Shaping a minibinder against an Abiotrophia hydrolase

How can a small helical protein cover a patch of methionines, leucines and aromatic rings while accommodating the charged and polar groups among them? Burying nonpolar surface is generally favorable, but a polar group that loses its water needs a new partner. That is the problem posed by this site on an alpha/beta domain hydrolase from Abiotrophia.

Target sequence: MNLRGEDGQVMLPIMKDNIRRVFPMNLMKKLVPLLGGRHQLGLPGIRHYLAWRYPQVNSDLRFRGWMTDILVDFKKPEDLKAYNQTGLTTFLVPLPQDPDLVIEEVKIPSSQNPDLSVLIYRSKQTRPQATGLLWLHGGGYALGHPRLELPFIRQFVLETNTVVLAPDYRLSAQEPYPAALEDAYASLVWLKEEAEHLGVNPDQLFVGGPSAGGGLTIATVLYARDRNQVQVAFHMPIYPMIDDHLSTESMKGNREMIWNEIKNRAGWQLYLGDLYGSEEVPIYAAPYRALDLSGMPPAYTHVGDLDPFLDETLDYMKRLQAVGVAAKYRVYPGAYHGYEAFDCPLTRQTMADWLAAYKEAVAQYFAPQKES

Starting binder, with 72 residues and three helices: YGEGLDELSDPEQVLMLGAAIAYAVENTDDEDLKQEIYDVLVDNWENKRDEMPINLQNMVRFLIMKMEIAAQ

Modelled complex:
């Protein structure tokens, strides 16, 4: 496909016929130059600019991150509410369509949320005594839906004997902390109580999730530990959002693509509501504040070295190690936050390494439930 | 300028379209242009939806709702 045309507009002459039927050429001629600014850059010029501007970003990720930032740009909590209203998180990602998966949506009991629903993912080949994985989606606590998580979930379900439970937990655009935690914990309790019905080994319950779902992963596991109600065998807080002070070197002044200090502050303001900026923020809202990590289950994470969450992620993992918890992590050069959304050699390597670590966890980590 | 090969995949072309429209909506004072964009999006959603792949359908709907919220 060739983006060059006689009038110098990079995209218009060679865009696919289905796009050109939908958007008249004269309209596209007005729109595309706005992206190129006064210099009227073509695709090679844009790629050159991005290599100059973002030299540390993996070259496969520059253009996709830049376009995503143009499409989804916010600086304040109000902007997150507006994006939530657009349905962005459900409409830009195709519904899960995989011939090898069985995906169900069910309502589960919760006294705090009578409308709580979860997606249940299995393969057609799932066997009894499967690993039970509670999967908590990302999206700054304000956005997202479990159906967006199929790229993360698929490999665990198809390459191991795992049943995934992914709650549609209440978002901060609707209700601040503790609504999301209440829904996540209710889902964890339900996973334990319904393990036999689900074909799940109740002694092998895992919790995982990326970004805000990673923060919620740690919060849910802390809460389970402190109530001594559900024994969690392993947790995967992937580049977790946990430090409401935005205190780390990787976060301060971070202006990277996708997620950065400005966006992170907006996310925390919305999630914490009236608690934002106070000393009264509970550890279950902002797990970076937790001082005692003894009794936490083994952990795995990964993080890009350009991710604003780099330092809070590594600090959490090292604090687990310091109290004798098995905690493994990988750092990927040239990756910004959420980079797995874009298929490239780096993300394929990330997912392969993660699957290998997950298979090891399935083989070795169990936590017998106490009493029945 | 304008030389080179287009290597954009179909998902990248939809993303590029969405980015161009979102940028124009947020950064121009040309209300006639904004109205023209909106009218094209609505017409496509109402009359040409079945001619679009699902990712383009989703983008069109997203942009319509984004523009309607911005106009409040």
């Amino acid at each position: 496909m060739n983006l060059r045309g006689e009038d110098g507009q990079v995209m218009l002459p060679i865009m696919k016929d289905n796009i050109r039927r939908v958007f008249p050429m004269n309209l596209m001629k007005k729109l595309v130059p706005l992206l190129g600014g006064r210099h009227q850059l073509g695709l090679p010029g844009i790629r050159h600019y991005l290599a100059w501007r973002y030299p540390q970003v993996n070259s496969d990720l520059r253009f996709r991150g830049w376009m995503t930032d143009i499409l989804v740009d916010f600086k304040k909590p109000e902007d997150l509410k507006a994006y939530n209203q657009t349905g962005l998180t459900t409409f830009l990602v195709p519904l899960p369509q995989d011939p090898d998966l069985v995906i169900e949506e069910v309502k589960i009991p919760s006294s705090q949320n009578p409308d709580l629903s979860v997606l249940i993912y299995r393969s057609k080949q799932t066997r009894p005594q499967a690993t039970g994985l509670l999967w908590l989606h990302g999206g700054g606590y304000a956005l997202g839906h479990p159906r967006l998580e199929l790229p993360f979930i698929r490999q665990f379900v198809l390459e191991t004997n795992t049943v995934v439970l992914a709650p549609d937990y209440r978002l901060s655009a609707q209700e601040p902390y503790p609504a999301a935690l209440e829904d996540a914990y209710a889902s964890l309790v339900w996973l334990k109580e319904e393990a036999e019905h689900l074909g799940v080994n109740p002694d092998q319950l895992f919790v995982g999730g990326p970004s805000a779902g990673g923060g919620l992963t740690i919060a849910t596991v802390l809460y389970a530990r402190d109530r001594n109600q559900v024994q969690v065998a392993f947790h995967m807080p992937i580049y977790p959002m946990i430090d409401d002070h935005l205190s780390t070197e990787s976060m301060k002044g971070n202006r990277e693509m996708i997620w950065n200090e400005i966006k992170n502050r907006a996310g925390w303001q919305l999630y914490l509501g009236d608690l934002y900026g106070s000393e009264e923020v509970p550890i279950y809202a902002a797990p970076y504040r937790a001082l005692d990590l003894s009794g936490m289950p083994p952990a795995y994470t990964h993080v890009g070295d350009l991710d604003p969450f780099l330092d809070e992620t590594l600090d959490y993992m090292k604090r687990l190690q310091a109290v004798g918890v098995a905690a493994k992590y990988r750092v990927y050069p040239g990756a910004y936050h959420g980079y797995e959304a874009f298929d490239c050699p780096l993300t394929r390597q990330t997912m392969a390494d993660w699957l290998a670590a997950y298979k090891e966890a399935v083989a070795q980590y169990f936590a017998p439930q106490k009493e029945s | 300028y304008g030389e080179g090969l287009d290597e954009l995949s179909d998902p990248e072309q939809v993303l590029m379209l969405g980015a161009a429209i979102a940028y124009a909506v947020e950064n121009t004072d040309d209300e006639d242009l904004k109205q023209e964009i909106y009218d094209v999006l609505v017409d496509n959603w109402e009359n040409k939806r079945d001619e679009m792949p699902i990712n383009l359908q989703n983008m069109v709907r997203f942009l319509i709702m984004k523009m309607e919220i911005a106009a409040q």

All structures here are computed, and every binding effect is a prediction drawn from them rather than a measurement. Each round makes one or more swaps in the best binder so far, called the parent sequence, and is judged against it. Swapped residues always belong to the binder.

1. Met16 in helix 1 lies against target Leu35 and Met67, and loop residue Pro53 touches target Asn18. What follows from Met16 to Lys with Pro53 to Ser? Prediction: The variant is predicted to bind worse, and the parent sequence stays. No reliable binding position emerges. A charge among nonpolar side chains is a plausible cause, though losing the rigid proline may also matter.

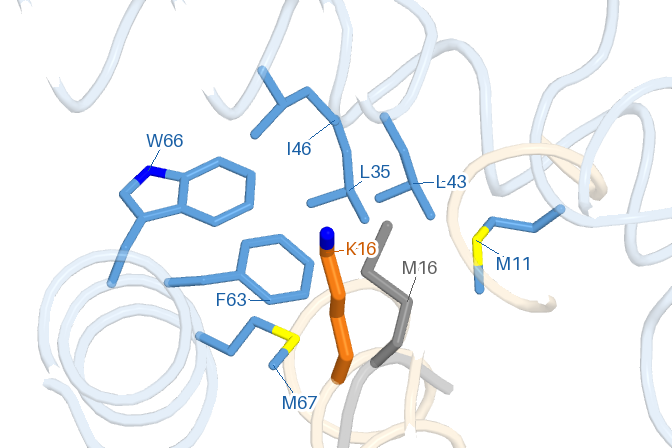
Met16 to Lys is laid onto the parent's pose near target Leu35, Phe63 and Met67, with the old side chain gray, the new one orange and target residues blue. These views use one predicted model apiece and draw its polar contacts as dashes; only those that persist from model to model count as bonds in the text.

2. Ile54 in helix 3 has no lasting contact with the target. What does Ile54 to Pro do? Prediction: Predicted affinity is about the same, so Ile54 remains. Pro54 meets target Met11, while binder Leu15 and Leu56 pick up target Arg64 and Ile19, respectively. These additions apparently contribute little.

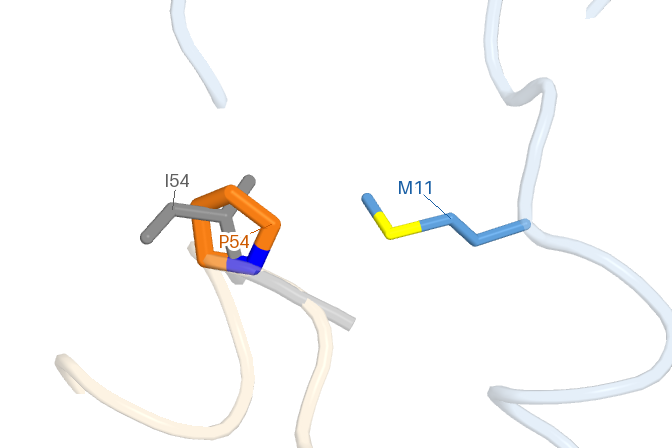
Ile54 to Pro is shown with target Met11.

3. Phe62 in helix 3 nestles among target Leu71, Tyr83, Thr86 and Leu88. How does Phe62 to Leu fare? Prediction: Modelled binding is essentially unchanged, and the swap is not kept. Leucine retains those partners except Leu88. The binder shifts, gaining a contact with target Asn18 and losing others with Ile19, Phe63 and Leu71. A smaller hydrophobic side chain seems adequate here.

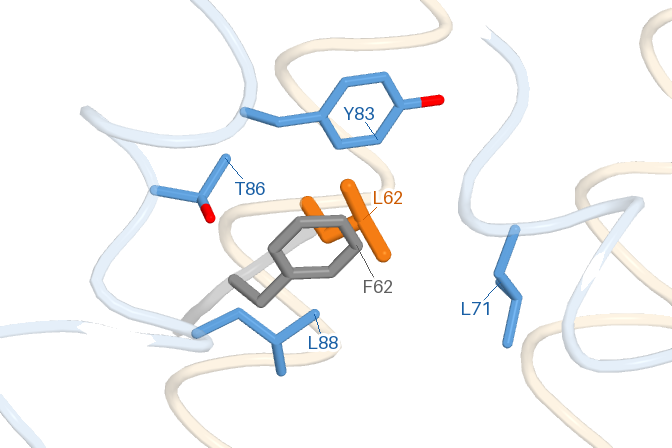
Phe62 to Leu is shown among target Leu71, Tyr83, Thr86 and Leu88.

4. Ala24 in helix 1 grazes target Leu31 and Leu34, and Asn58 in helix 3 rests on target Phe91. What comes of Ala24 to Leu with Asn58 to Asp? Prediction: Predicted affinity is far lower, and both swaps are dropped. The binder cannot be placed with confidence. Leucine may crowd its neighbors, or aspartate may be costly to bury against an aromatic ring.

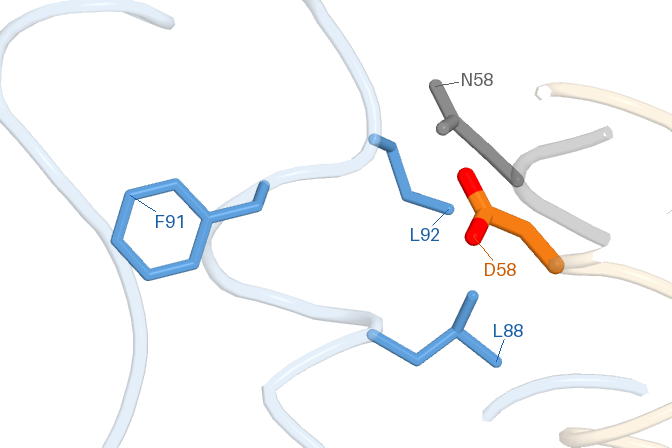
Asn58 to Asp is shown near target Leu88, Phe91 and Leu92.

5. Ile69, late in helix 3, touches target Gln85 and Thr86. What is the effect of Ile69 to Val? Prediction: The variant is predicted to bind about as well, leaving the parent sequence in place. Valine touches target Ala82 instead, while binder Met16 loses target Leu35 and binder Asn58 loses target Phe91. This position appears to tolerate modest trimming.

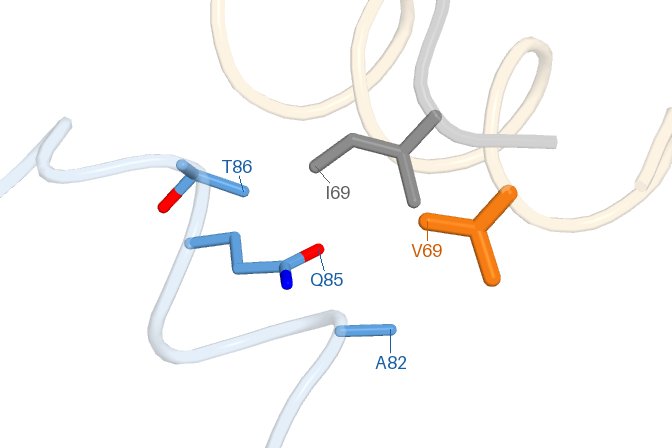
Ile69 to Val is shown with target Ala82, Gln85 and Thr86.

6. Asp6 in the opening loop contacts target Ile14, and Ala20 in helix 1 contacts target Leu35. What happens with Asp6 to Ser and Ala20 to Arg? Prediction: Predicted affinity is lower, so the pair is set aside. With no dependable model of the complex, contacts cannot explain the loss, and neither swap can be blamed alone.

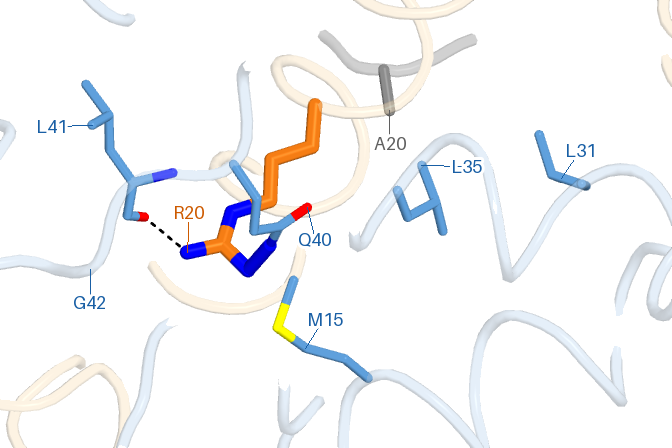
Ala20 to Arg is shown near target Leu31, Leu35 and Gln40.

7. Glu12 in helix 1 forms a salt bridge with target Arg64, and Leu41 in helix 2 leans on target Phe23. How do Glu12 to Val and Leu41 to Val fare together? Prediction: This variant is predicted to bind worse and is discarded. Its placement is uncertain. Valine cannot form the salt bridge, has less reach than leucine and is less suited to helices, any of which could contribute.

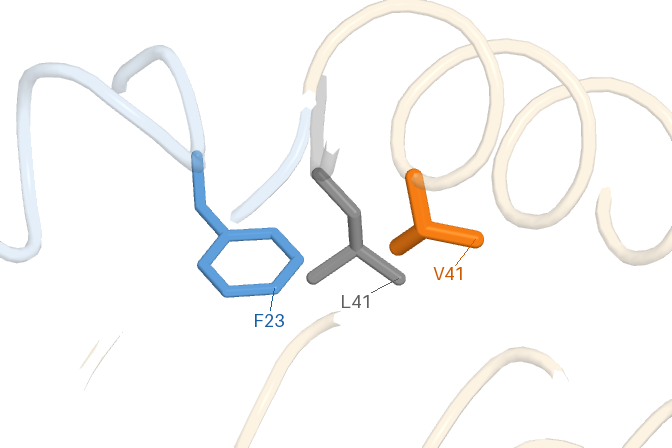
Leu41 to Val is shown beside target Phe23.

8. In helix 3, Met65 touches target Thr86 and Ile69 touches target Gln85 and Thr86, while Glu12 in helix 1 pairs with target Arg64. What results from Glu12 to Trp, Met65 to Gly and Ile69 to Ser? Prediction: Predicted affinity is lower, and the parent sequence stands. No convincing complex is modelled. The likely costs are the lost charge pair and a more flexible helix 3 with less nonpolar surface.

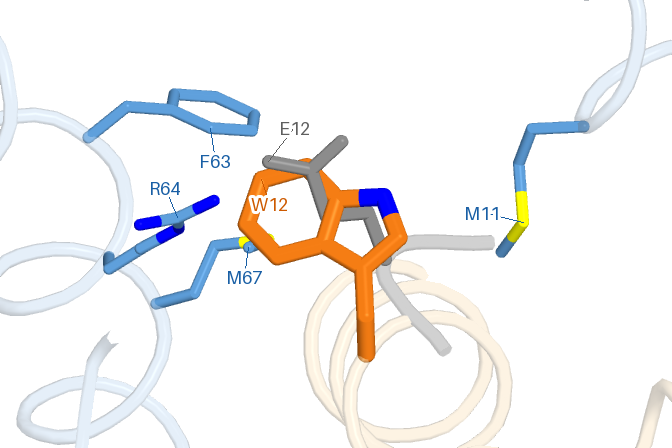
Glu12 to Trp is shown near target Phe63, Arg64 and Met67.

9. Loop residue Gly4 has no regular partner, while Leu56 and Arg61 in helix 3 meet target Val22 and Phe91, respectively. What do Gly4 to Ala, Leu56 to Phe and Arg61 to Asn do? Prediction: The design is predicted to bind worse, so none is kept. Its position on the target is unresolved. Phenylalanine may fit poorly in leucine's space, or asparagine may fall short of the target's ring.

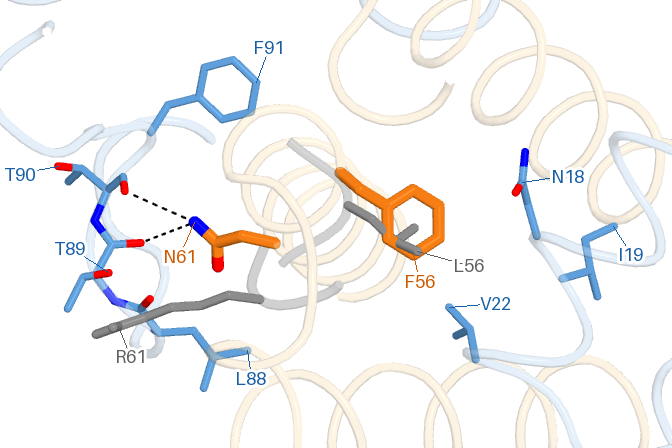
Leu56 to Phe and Arg61 to Asn are shown with target residues including Ile19, Val22 and Phe91.

10. Tyr1 at the chain's tip only brushes target Arg4, Gln40, Leu41 and Gly42, and Ala24 in helix 1 grazes target Leu31 and Leu34. What follows from Tyr1 to Phe with Ala24 to Thr? Prediction: Predicted affinity is higher, and both swaps enter the parent sequence. Phe1 settles on target Val32, and Thr24 makes firmer contact with Leu31 and Leu34. Shedding a hydroxyl at one position and adding modest bulk at the other may suit this nonpolar stretch, though their shares are unknown.

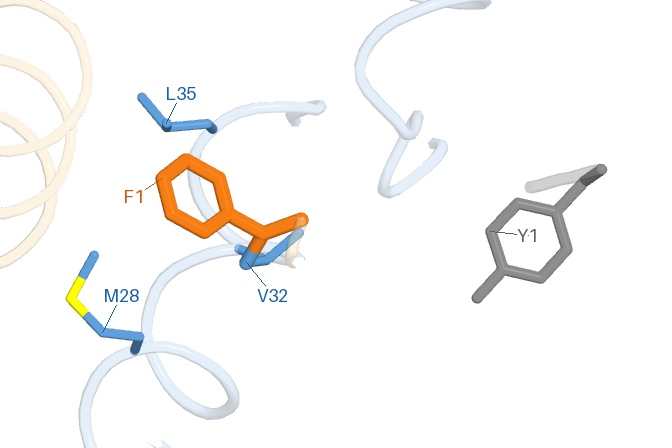
Tyr1 to Phe is shown near target Met28, Val32 and Leu35, with the old binder laid onto the new pose.

11. Glu12 in helix 1 now touches target Phe63 as well as pairing with Arg64. How does Glu12 to Pro fare? Prediction: It is predicted to bind far worse, and Glu12 stays. The model finds no trustworthy arrangement. Proline removes both the negative charge and a backbone hydrogen-bond donor, so the lost salt bridge may be compounded by a distorted helix.

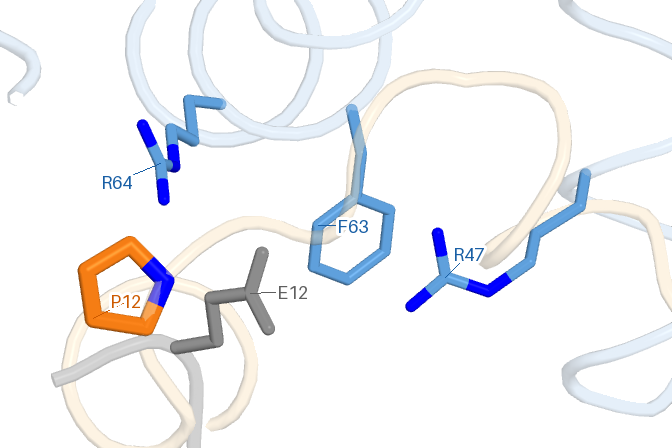
Glu12 to Pro is laid onto the parent's pose near target Arg47, Phe63 and Arg64.

12. Loop residue Gly4 skims target Leu43. Met16 in helix 1 contacts target Leu35, Phe63 and Met67, and Val40 in helix 2 contacts target Phe23, Pro24 and Leu27. What comes of Gly4 to Ile, Met16 to Arg and Val40 to Thr? Prediction: Predicted affinity is much lower, and all are dropped. No reliable placement results. As in round 1, a charge replaces methionine in a hydrophobic patch, a reasonable suspect that neither round isolates.

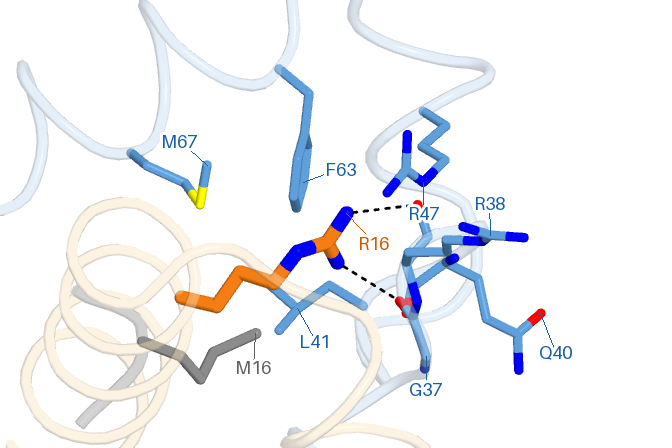
Met16 to Arg is shown with target residues including Arg47, Phe63 and Met67.

13. Gln57 in helix 3 makes no consistent target contact. What does Gln57 to Arg do? Prediction: The variant is predicted to bind better and becomes the parent sequence. Arg57 also lacks a steady partner, so its own contacts do not explain the gain. Elsewhere, binder Phe1 reaches target Gln40, and binder Glu3 touches target Pro44 and forms a backbone hydrogen bond with Leu43. Binder Leu41 and Met52 lose target Phe23 and Val22, respectively. The effect may be indirect.

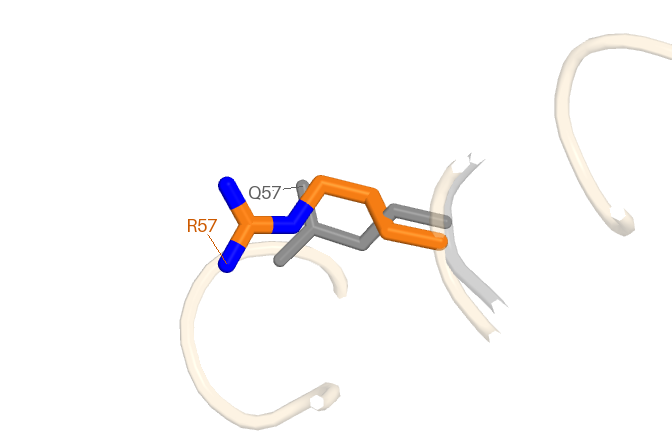
Gln57 to Arg is shown with no target residue near enough to draw.

14. Loop residue Gly4 lightly touches target Leu43, and Lys66 in helix 3 hydrogen-bonds to target Tyr83. What happens with Gly4 to Ile and Lys66 to Arg? Prediction: Predicted affinity is lower, so neither is retained. Ile4 meets target His39 and Gly42, and Arg66 bonds to the backbone of target Leu71. Despite other new contacts, those just gained by binder Phe1 and Glu3 disappear. Rearranging that loop or losing the Tyr83 bond may outweigh the additions.

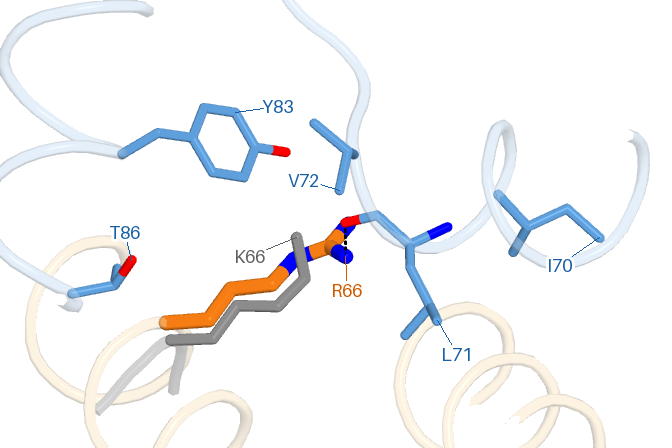
Lys66 to Arg is shown near target Leu71, Tyr83 and Thr86.

15. Ala22 in helix 1 rests on target Leu71, while Ser9 in the opening loop and Asn55 in helix 3 lack stable partners. How do Ser9 to Asp, Ala22 to Lys and Asn55 to Leu fare? Prediction: The combination is predicted to bind far worse and is discarded. Yet Lys22 lies along target Ile70 and Leu71, bonds to the Ile70 backbone and forms a salt bridge with Asp73. Among other shifts, binder Phe1 trades target Gln40 for Val32 and Leu35, and binder Leu15 loses target Arg64. The contacts do not readily explain so large a drop.

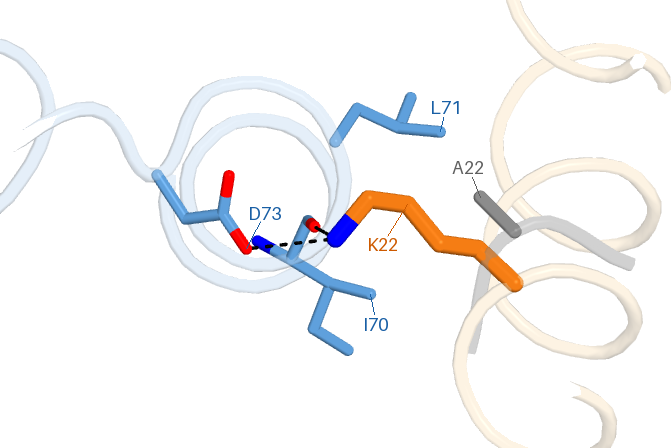
Ala22 to Lys is shown with target Ile70, Leu71 and Asp73.

16. In helix 1, Ala20 grazes target Met28, Leu31 and Leu34, and Ala22 touches target Leu71. Val40 in helix 2 touches target Leu27. What results from Ala20 to Arg, Ala22 to Lys and Val40 to His? Prediction: Predicted affinity is higher, and all are carried forward. Arg20 lies against target Leu34 and hydrogen-bonds to Gln40 and the Val32 backbone. Lys22 bonds to the backbone of target Ile70 and Leu71, and takes over the bond to target Tyr83 from binder Lys66. His40 rests on target Pro24 and Leu27 and bonds to the backbone of Arg21 and Val22. Together they probably satisfy polar groups while covering nonpolar surface. Arg20 and Lys22 both appeared in losing rounds, so context seems to matter.

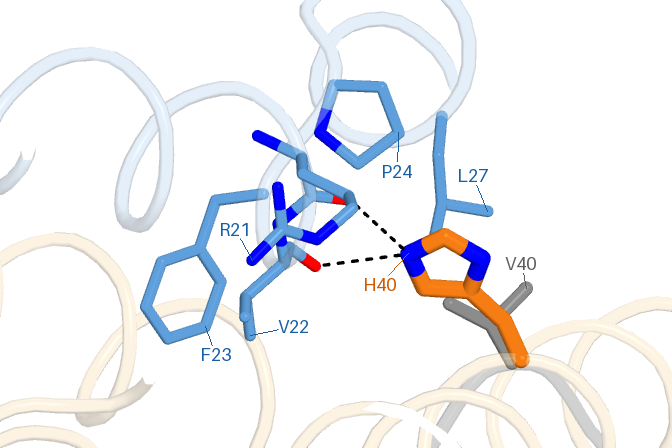
Val40 to His is shown with target Arg21, Val22, Pro24 and Leu27.

The best design comes from round 16 and is predicted to bind far better than the start, with a confidently modelled interface. It carries Tyr1 to Phe, Ala20 to Arg, Ala22 to Lys, Ala24 to Thr, Val40 to His and Gln57 to Arg.

Final sequence: FGEGLDELSDPEQVLMLGARIKYTVENTDDEDLKQEIYDHLVDNWENKRDEMPINLRNMVRFLIMKMEIAAQ

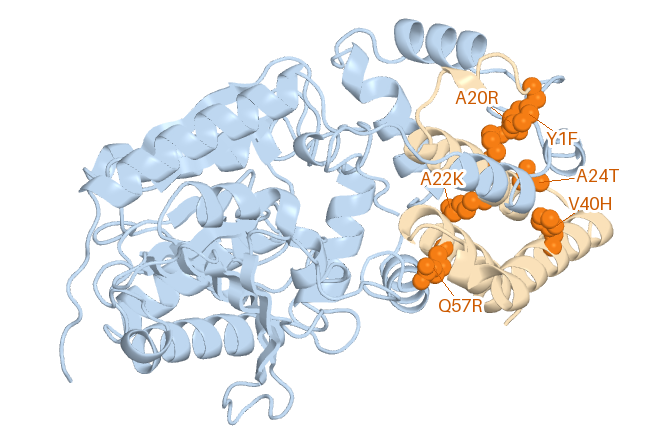
The final complex shows the target in pale blue and the binder in pale orange, with side chains that differ from the start as orange spheres.

The predictions favor a hydrophobic center. Binder Leu15, Met16 and Ala19 cover the region around target Met67, binder Leu17, Ile21 and Leu56 gather around target Phe23, and binder Phe62 lies against target Leu71 and Tyr83. Leucine at 62 or valine at 69 is tolerated without gain.

Around that center, they favor a binder with Glu12 facing target Arg64, and with Arg20, Lys22 and His40 together offering hydrogen bonds to the target backbone. Phenylalanine at 1 and threonine at 24 are favored as a pair, and arginine at 57 helps for unclear reasons.

They argue most directly against proline at 12. From combined swaps, and so less certainly, they also discourage other replacements of Glu12, a positive charge at 16, larger residues in place of Gly4, and leucine at 24 together with aspartate at 58.